The site on this acylphosphatase from the Parcubacteria group poses a mixed chemical problem. A helix lies against β-strands, and together they present aliphatic side chains interspersed with arginines, glutamates and smaller polar groups. A binder must cover the nonpolar surface while compensating any polar group that it deprives of water. Each effect on binding described here, like each structure, comes from computation rather than experiment.

The target sequence is: MKNIVRIRIRITGRVQGVGFRYFVRDAARKYYIKGLVKNNSDGSLEIDAESTRTNILSFIEEIKRGPAFSKVDQCETAVQEKTKGYSAFRVE

The starting binder, a nanobody of 124 residues, is: QVQLQESGGGLVQAGDSLRLSCAASGRTFSIRAMGWFRQAPGKEREFVAGIAVELGITHYADFVKGRFTISRDNVKNTVYLQMNSLKPEDTAVYYCAARVRGIFGWGSGLFDYWGQGTQVTVSS

Folding the sequences together gives this model.
């Protein structure tokens, strides 16, 4: 039985207006991540991600690099107790 | 409930290394994150290093500058802080802390359970 983990991720830095949400969507497809990504009003990027532990760890390493013209200052994570059961990955 | 017990503190000279351990017991399955904080006399408790349980993702305060490494043994429910290149400024009581909430941030008020602390003293 697969262990699906839900994790919230918040990325700060030069992360809006640089195509980061679409970079995240592409990484999510690559690593089989379900969930969503959105811009926060404070300039940060927020991701709610569900997958196996291995897939999530690979996904996080890729998004820390970010797309061209981005700068990731911090990447915060918060593992959640319960999953939401996302069926796709959305850009909001 | 969760109980935390630190060990490994002591007196060392500047430049030395020291390894702190924190054993968690009780309802350890509920822990979402563990971290190390420190408090020098007359100062506020400050974050040193943290680890997201389950995933092993780490975070460090800026003053660490690669000198300290946090790690976790999931089987033993034990978190370690390897402290290298110690400076007199690192002198403090070091506290282990655990959080059962899935929230962002490493502020001391975000942690639910605390150990008693272990003294680290770095002489020049």
């Amino acid at each position: 039985m697969k262990n699906i983990v839900r994790i919230r991720i918040r990325i700060t830095g030069r992360v809006q207006g640089v195509g980061f949400r679409y970079f995240v969507r592409d990484a999510a497809r690559k690593y089989y991540i379900k969930g969503l990504v959105k811009n926060n009003s404070d300039g940060s990027l927020e991701i709610d991600a569900e997958s196996t532990r291995t897939n999530i760890l690979s996904f996080i390493e890729e998004i820390k690099r970010g797309p061209a013209f981005s700068k990731v200052d911090q990447c915060e994570t918060a593992v959640q107790e319960k999953t939401k059961g996302y069926s796709a990955f959305r850009v909001e | 409930q969760v109980q935390l017990q630190e060990s490994g503190g002591g007196l060392v000279q500047a430049g030395d290394s020291l390894r702190l351990s924190c054993a968690a017991s009780g309802r350890t399955f509920s822990i979402r994150a563990m971290g190390w904080f420190r408090q020098a006399p007359g100062k506020e408790r400050e974050f040193v290093a943290g680890i997201a349980v389950e995933l092993g993702i780490t975070h460090y305060a800026d003053f660490v500058k690669g000198r300290f490494t946090i790690s976790r043994d999931n089987v033993k429910n034990t978190v370690y802080l390897q402290m290298n290149s110690l400076k007199p400024e690192d002198t403090a009581v070091y506290y282990c802390a655990a959080r059962v909430r899935g929230i962002f941030g490493w502020g001391s008020g975000l942690f639910d359970y605390w150990g008693q602390g272990t003294q680290v003293t770095v002489s020049s």

Numbering is sequential along each chain and follows no antibody scheme. In the starting model, binder E54, L55 and I57 of CDR2 meet the helix and neighbouring residues, while G102 and F104 of CDR3 meet the strands and the loop beyond. Each design is made from the best one so far, the incumbent, and compared with it.

## Design 1: G102E and F104L

G102E and F104L, when placed in the incumbent, shift predicted binding unfavorably. Binder G102 originally makes a backbone hydrogen bond to target Q80, and F104 lies across target R8, I9, R10, E76, T77 and A78. The variant cannot be placed reliably, so its contacts are unknown and neither mutation can be blamed alone.

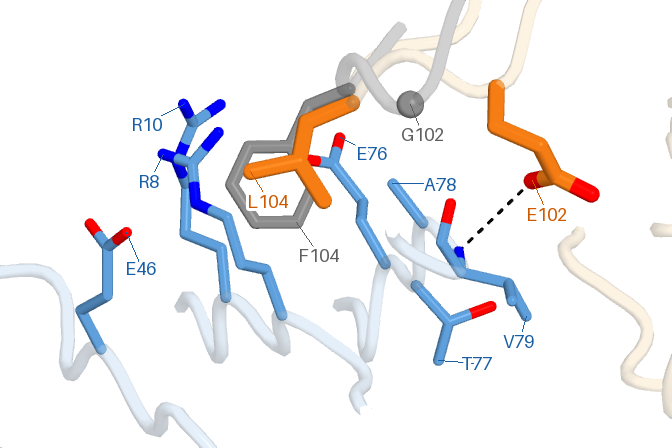
G102E and F104L near target R8, R10, E46 and E76 to V79, with old side chains in gray, new ones in orange and target residues in blue. Here and below, any dashes link polar atoms that lie close in one sampled model; only those that persist from model to model count as bonds in the text.

## Design 2: R32E and G105A

In the model, the R32E and G105A variant seems to bind much less strongly than the incumbent. Binder R32, in CDR1, only grazes target V79, as G105 does target E76. Such marginal contacts do not explain the loss, and no dependable pose emerges. The charge reversal or a restriction of the CDR3 backbone could be responsible.

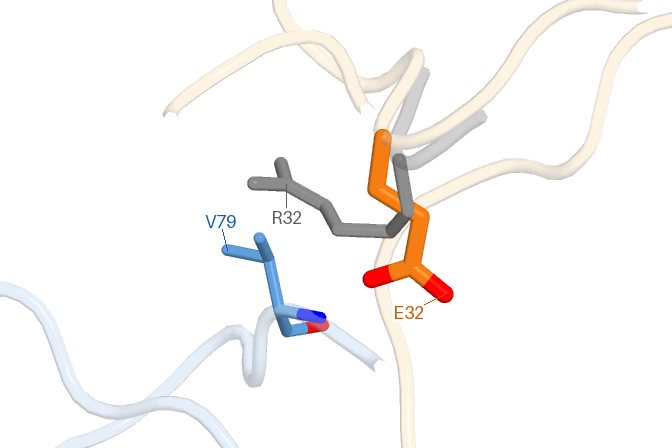
R32E beside target V79, with the variant superimposed on the earlier pose.

## Design 3: L55V and I57Y

Predicted binding after L55V and I57Y remains comparable, and the incumbent stays. The shorter valine keeps target I7 but exchanges target R53 and V79 for T77. Tyrosine gives up the isoleucine's contact with target L57, lies along target C75, E76 and T77, and hydrogen-bonds to the C75 backbone. A loss at one position may offset a gain at the other.

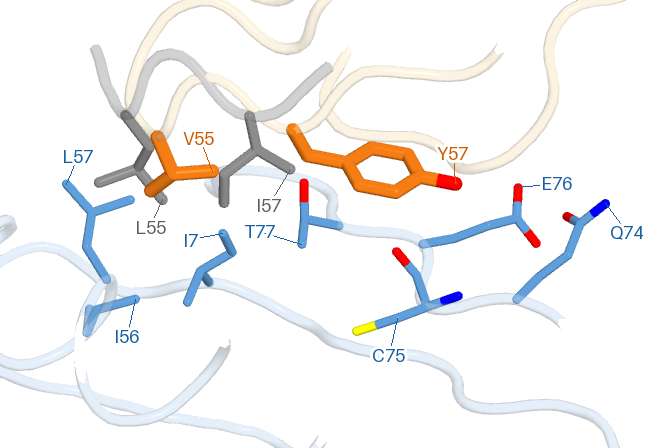
L55V and I57Y among target I7, I56, L57 and Q74 to T77.

## Design 4: L55F and F104R

The pairing of L55F with F104R seems to hurt modelled binding severely. It alters both the leucine resting on target I7, R53 and V79 and the ring spanning the strands, and it leaves the binder's placement uncertain. An arginine could be repelled by target R8 and R10, although this design cannot separate the two mutations.

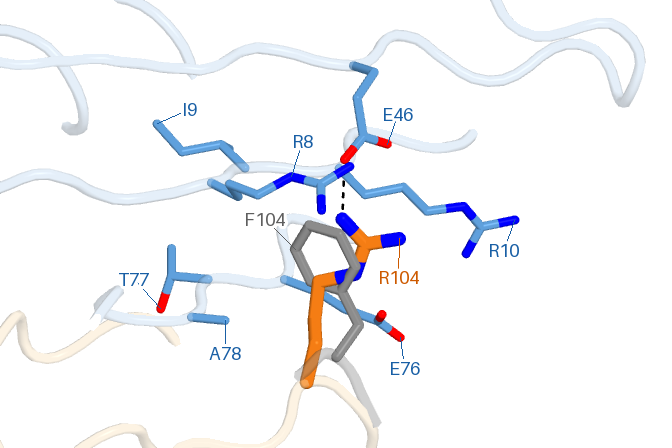
F104R with target R8 to R10, E46 and E76 to A78.

## Design 5: F104E

F104E in the binder produces far looser predicted binding than the incumbent shows. No credible complex results, and here the loss belongs to position 104 alone. Although target R8 and R10 might appear to invite a carboxylate, the likely requirement is a broad nonpolar face over the strands, one of which also carries the acidic E76.

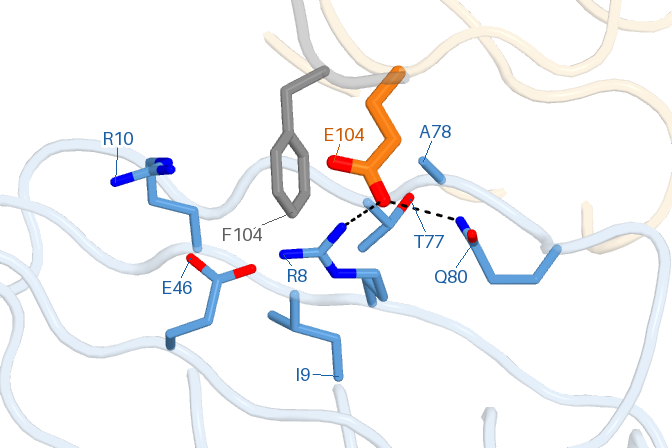
F104E with target R8 to R10, E46, T77, A78 and Q80.

## Design 6: E54Q and F104N

Introduced into the incumbent, E54Q and F104N shift computed binding sharply for the worse. Binder E54 starts against target V5, with a backbone hydrogen bond to target R53, but the variant's geometry is too uncertain to trace these contacts. Losing the ring at 104 could suffice to explain the result, while the cost of neutralizing E54 remains unresolved.

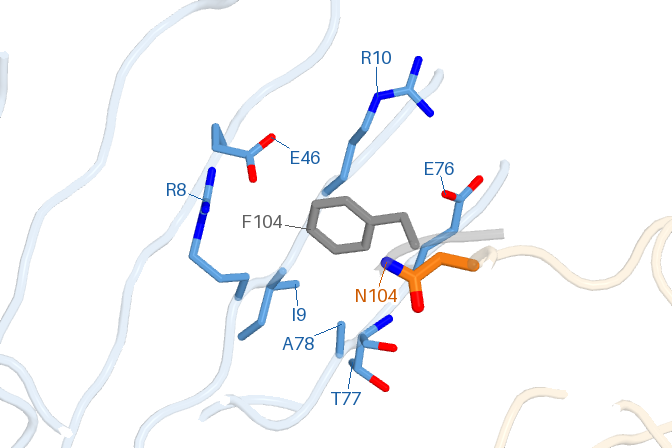
F104N alongside target R8 to R10, E46 and E76 to A78.

## Design 7: F104T

The F104T variant is expected to bind far less strongly than the incumbent. It too lacks a trustworthy pose. Because threonine is uncharged, added charge cannot account for every loss at this position. A short, branched side chain probably cannot span the target surface from R8 to A78 as phenylalanine does.

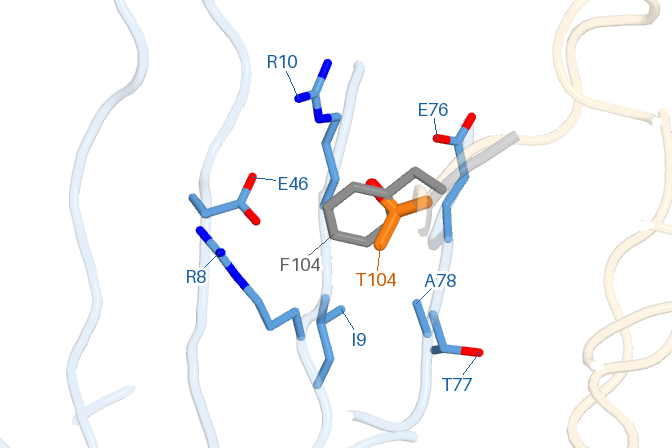
F104T facing target R8 to R10, E46 and E76 to A78.

## Design 8: L55M and G102L

After L55M and G102L, predicted binding deteriorates. Methionine puts a more flexible chain where leucine meets target I7, R53 and V79, and the new leucine adds bulk where glycine's backbone bonds to target Q80. Either could be costly, and the model offers no reliable arrangement from which to judge.

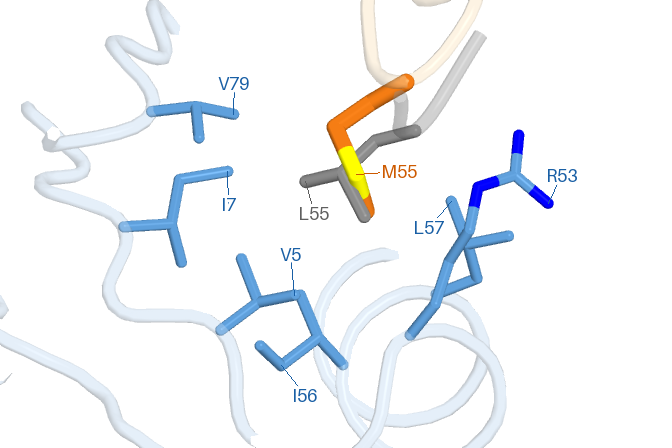
L55M among target V5, I7, R53, I56, L57 and V79.

## Design 9: L55F

L55F on its own seems to help predicted binding, and this design becomes the incumbent. Phenylalanine retains target I7, R53 and V79 and also reaches I56, L57 and I60 on the target helix, suggesting that it fills the hydrophobic space between helix and strands more completely. Elsewhere, binder E54 gains a salt bridge with target R53 and binder W106 a hydrogen bond to target E76, while binder I57 leaves target L57. The loss in design 4 now points to F104R.

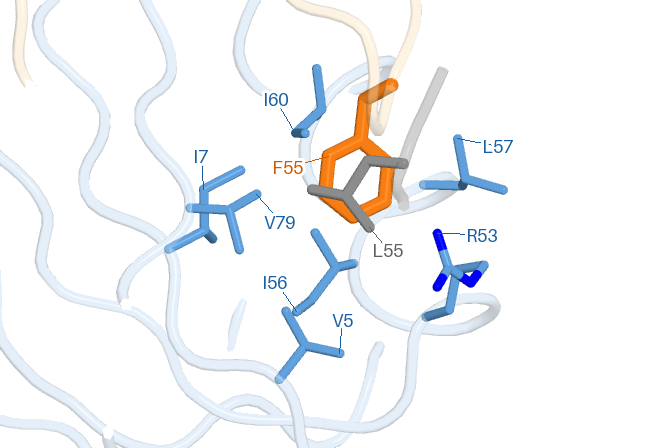
L55F among target V5, I7, R53, I56, L57, I60 and V79.

## Design 10: F55N and I103L

Compared with the incumbent, F55N and I103L produce much looser modelled binding. The variant has no well-defined position on the target. Binder I103 only brushes target A78, whereas F55 is extensively packed, so a small polar amide in that hydrophobic space is the likelier cause, though it is not tested alone.

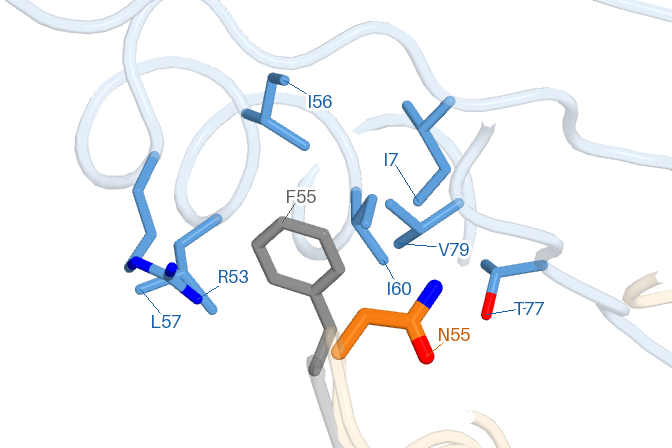
F55N, with the variant overlaid on the earlier pose, near target I7, R53, I56, L57, I60, T77 and V79.

## Design 11: R32N and I103V

R32N and I103V, placed in the incumbent, shift predicted binding favorably, and both are carried forward. Asparagine hydrogen-bonds to the backbone of target V79, which arginine scarcely reaches. Valine remains as peripheral to target A78 as isoleucine, and the bond from binder W106 to target E76 disappears. A short amide suits an available backbone group and plausibly explains the gain, but the two mutations are not separated.

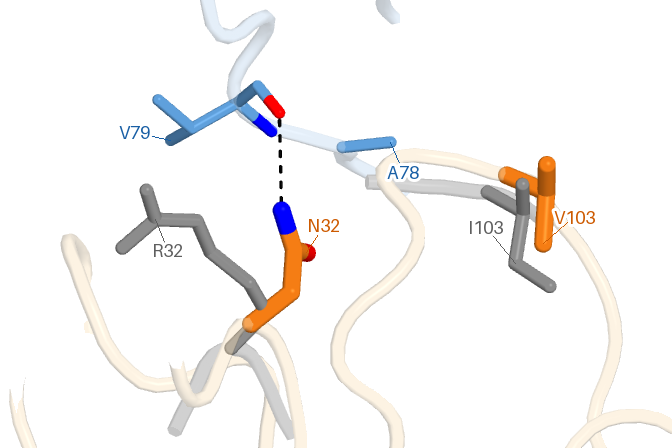
R32N and I103V beside target A78 and V79.

## Design 12: G102R

The G102R variant appears, by computation, to bind less strongly than the incumbent. In place of glycine's backbone bond to target Q80, arginine lies against target V79, Q80 and E81 and bonds to the V79 backbone. Binder N32 loses its own bond to that backbone, so the added contact seems to displace more useful interactions.

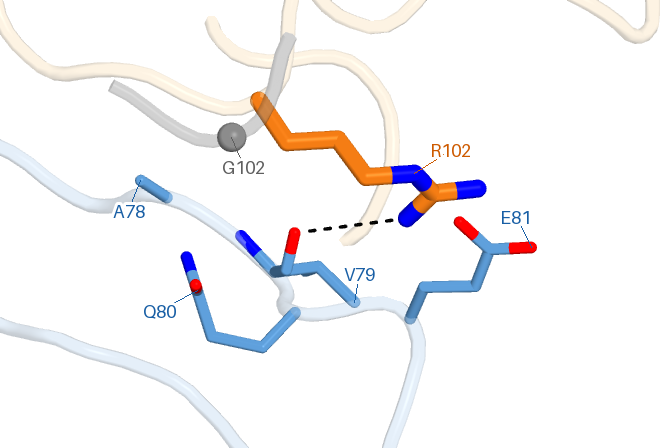
G102R along target A78, V79, Q80 and E81.

## Design 13: I57T

Modelled binding after I57T stays at about the incumbent's level, and the mutation is not retained. Binder I57 by now rests on target T77. Threonine touches target C75 as well and hydrogen-bonds to both the backbone and the side chain of T77. These bonds may only repay the cost of removing water from the groups involved.

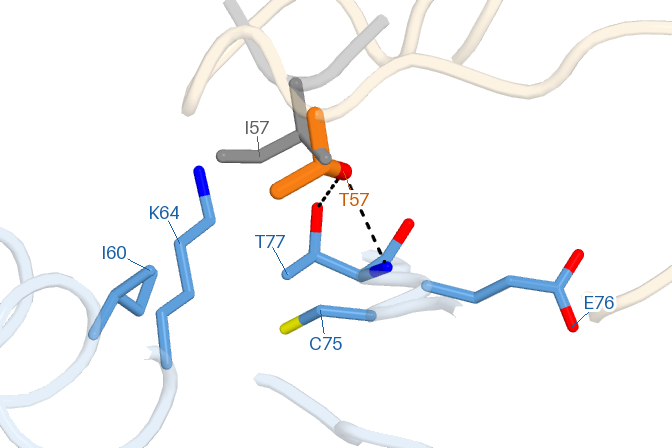
I57T near target I60, K64 and C75 to T77.

## Design 14: A52Y and I57T

A52Y together with I57T seems to benefit predicted binding, and the pair enters the incumbent. Alanine hardly meets target T77, whereas tyrosine covers target E76, T77 and A78 and hydrogen-bonds to E76. Binder T57 bonds to target T77 and the C75 backbone, while binder F104 loses contact with T77. Comparison with design 13 assigns the gain to tyrosine, at least when T57 is present, probably because it supplies both a packing surface and a partner for the carboxylate.

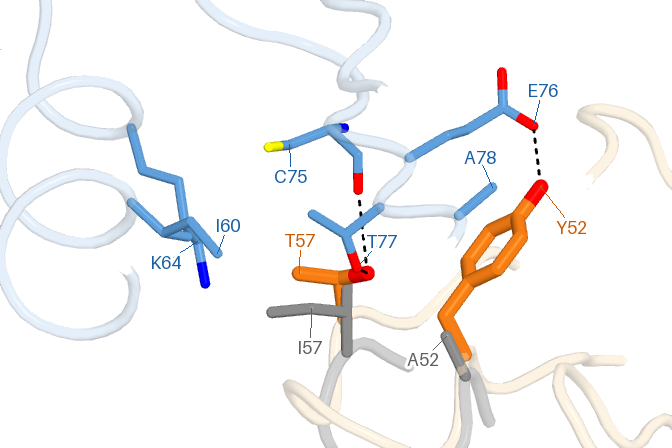
A52Y and I57T near target I60, K64 and C75 to A78.

## Design 15: V103H

V103H yields predicted binding roughly equivalent to that of the incumbent, which keeps its valine. Histidine, like valine, only skims target A78, and a new contact between binder F104 and target E46 brings no evident benefit. Position 103 appears to contribute little directly.

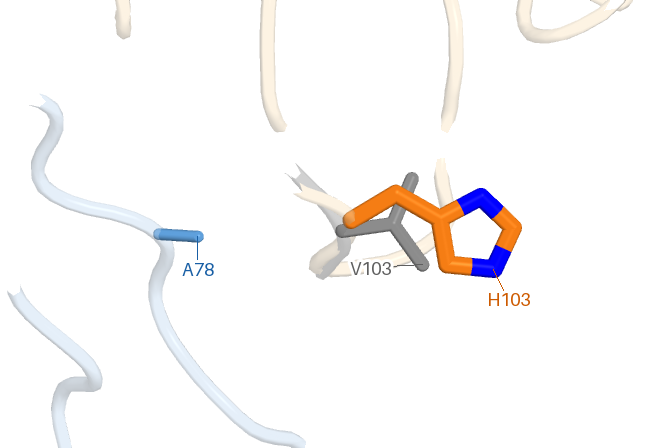
V103H beside target A78.

## Design 16: Y52I

Placing Y52I in the incumbent causes a large unfavorable shift in computed binding. Isoleucine loses the hydrogen bond to target E76 and makes only glancing contact with target T77 and V79. Binder T57 loses its bond to the target C75 backbone and its packing against T77, binder F55 trades target I60 for V5, and binder F104 regains T77. Tyrosine thus seems to position its neighbours as well as to cover the strand.

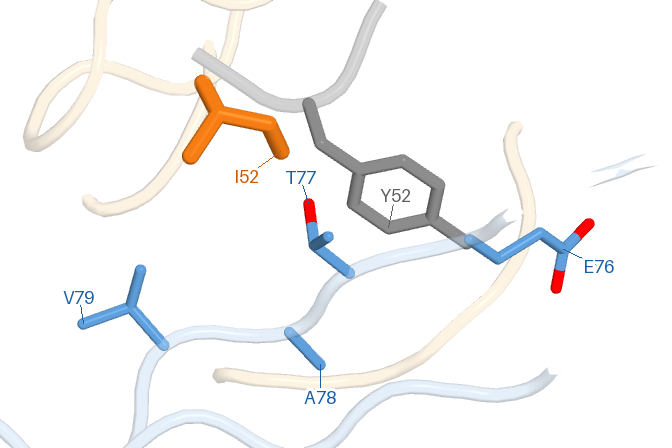
Y52I along target E76 to V79.

## Design 17: N32H and T57I

The N32H and T57I variant is predicted to bind much less strongly than the incumbent. Histidine rests on target V79 without asparagine's backbone bond, and isoleucine forfeits threonine's bonds, only brushing target I60, K64, C75 and T77. Binder Y52 loses target A78, although binder H59 and F104 gain target E76 and T77 respectively. The missing hydrogen bonds along the strand are a plausible cause, with each mutation's share unknown.

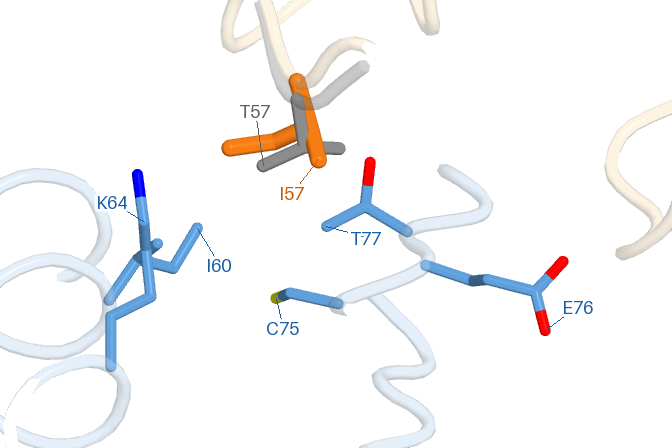
T57I near target I60, K64 and C75 to T77.

## Design 18: E54S

After E54S, predicted binding deteriorates greatly. In the incumbent, glutamate lies against target R53 and V79 and holds R53 through both a salt bridge and a backbone hydrogen bond. The variant adopts a different pose, in which serine makes a backbone bond to target R10 and touches target E76. The charge pair, which serine cannot form, probably helps to orient the whole binder.

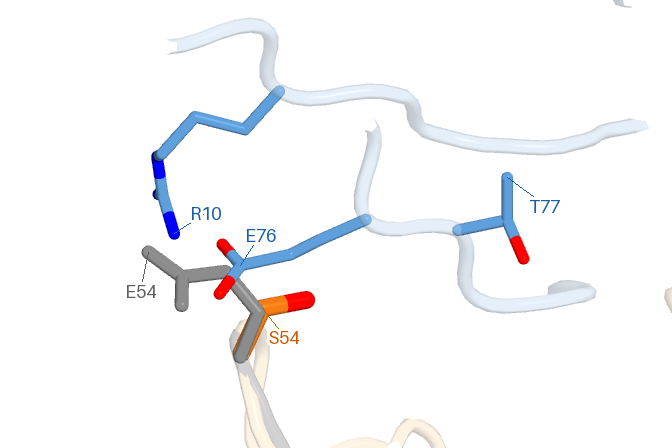
E54S near target R10, E76 and T77, with the old binder superimposed on the new pose.

## The resulting interface

The best design overall is design 14, which carries R32N, A52Y, L55F, I57T and I103V. It is predicted to bind far better than the starting nanobody, and its interface is modelled with confidence.

Its sequence is: QVQLQESGGGLVQAGDSLRLSCAASGRTFSINAMGWFRQAPGKEREFVAGIYVEFGTTHYADFVKGRFTISRDNVKNTVYLQMNSLKPEDTAVYYCAARVRGVFGWGSGLFDYWGQGTQVTVSS

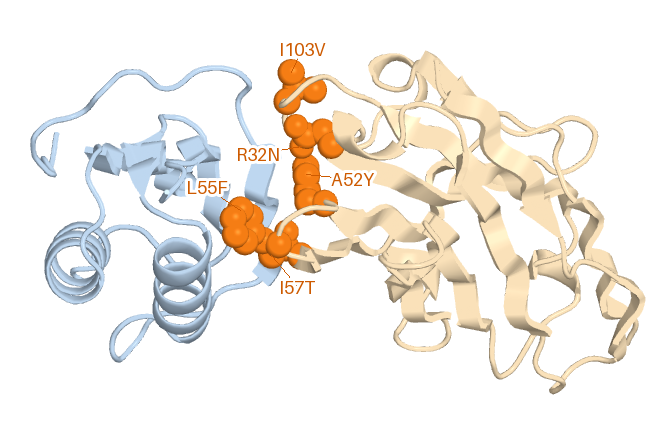
The whole final complex, with the target in pale blue, the binder in pale orange and side chains that differ from the start as orange spheres.

The predictions favor aromatic side chains at binder positions 52, 55 and 104. F55 occupies the hydrophobic space between the target's helix and strands, F104 spans the strands around target R8, R10 and A78, and Y52 covers target E76 to A78 while bonding to the glutamate. An acidic residue at binder position 54 complements them by pairing with target R53.

Along target Q74 to Q80, the models favor compact hydrogen-bonding partners. Binder N32 and T57 serve this role, although each improves the design only in a pair, and T57 alone is neutral. Binder H59, which is never varied, bonds to target Q74, and the backbones of binder G102 and G105 bond to target Q80 and E76. Binder position 103 appears comparatively permissive.

The predictions disfavor small polar or charged replacements for binder F104, isoleucine in place of Y52, serine in place of E54 and bulk at position 102. On the weaker evidence of paired mutations, they also argue against a polar residue at 55, glutamate or histidine at 32 and alanine at 105. Added contact is best sought where it leaves the aromatic packing and the hydrogen bonds to the target backbone intact.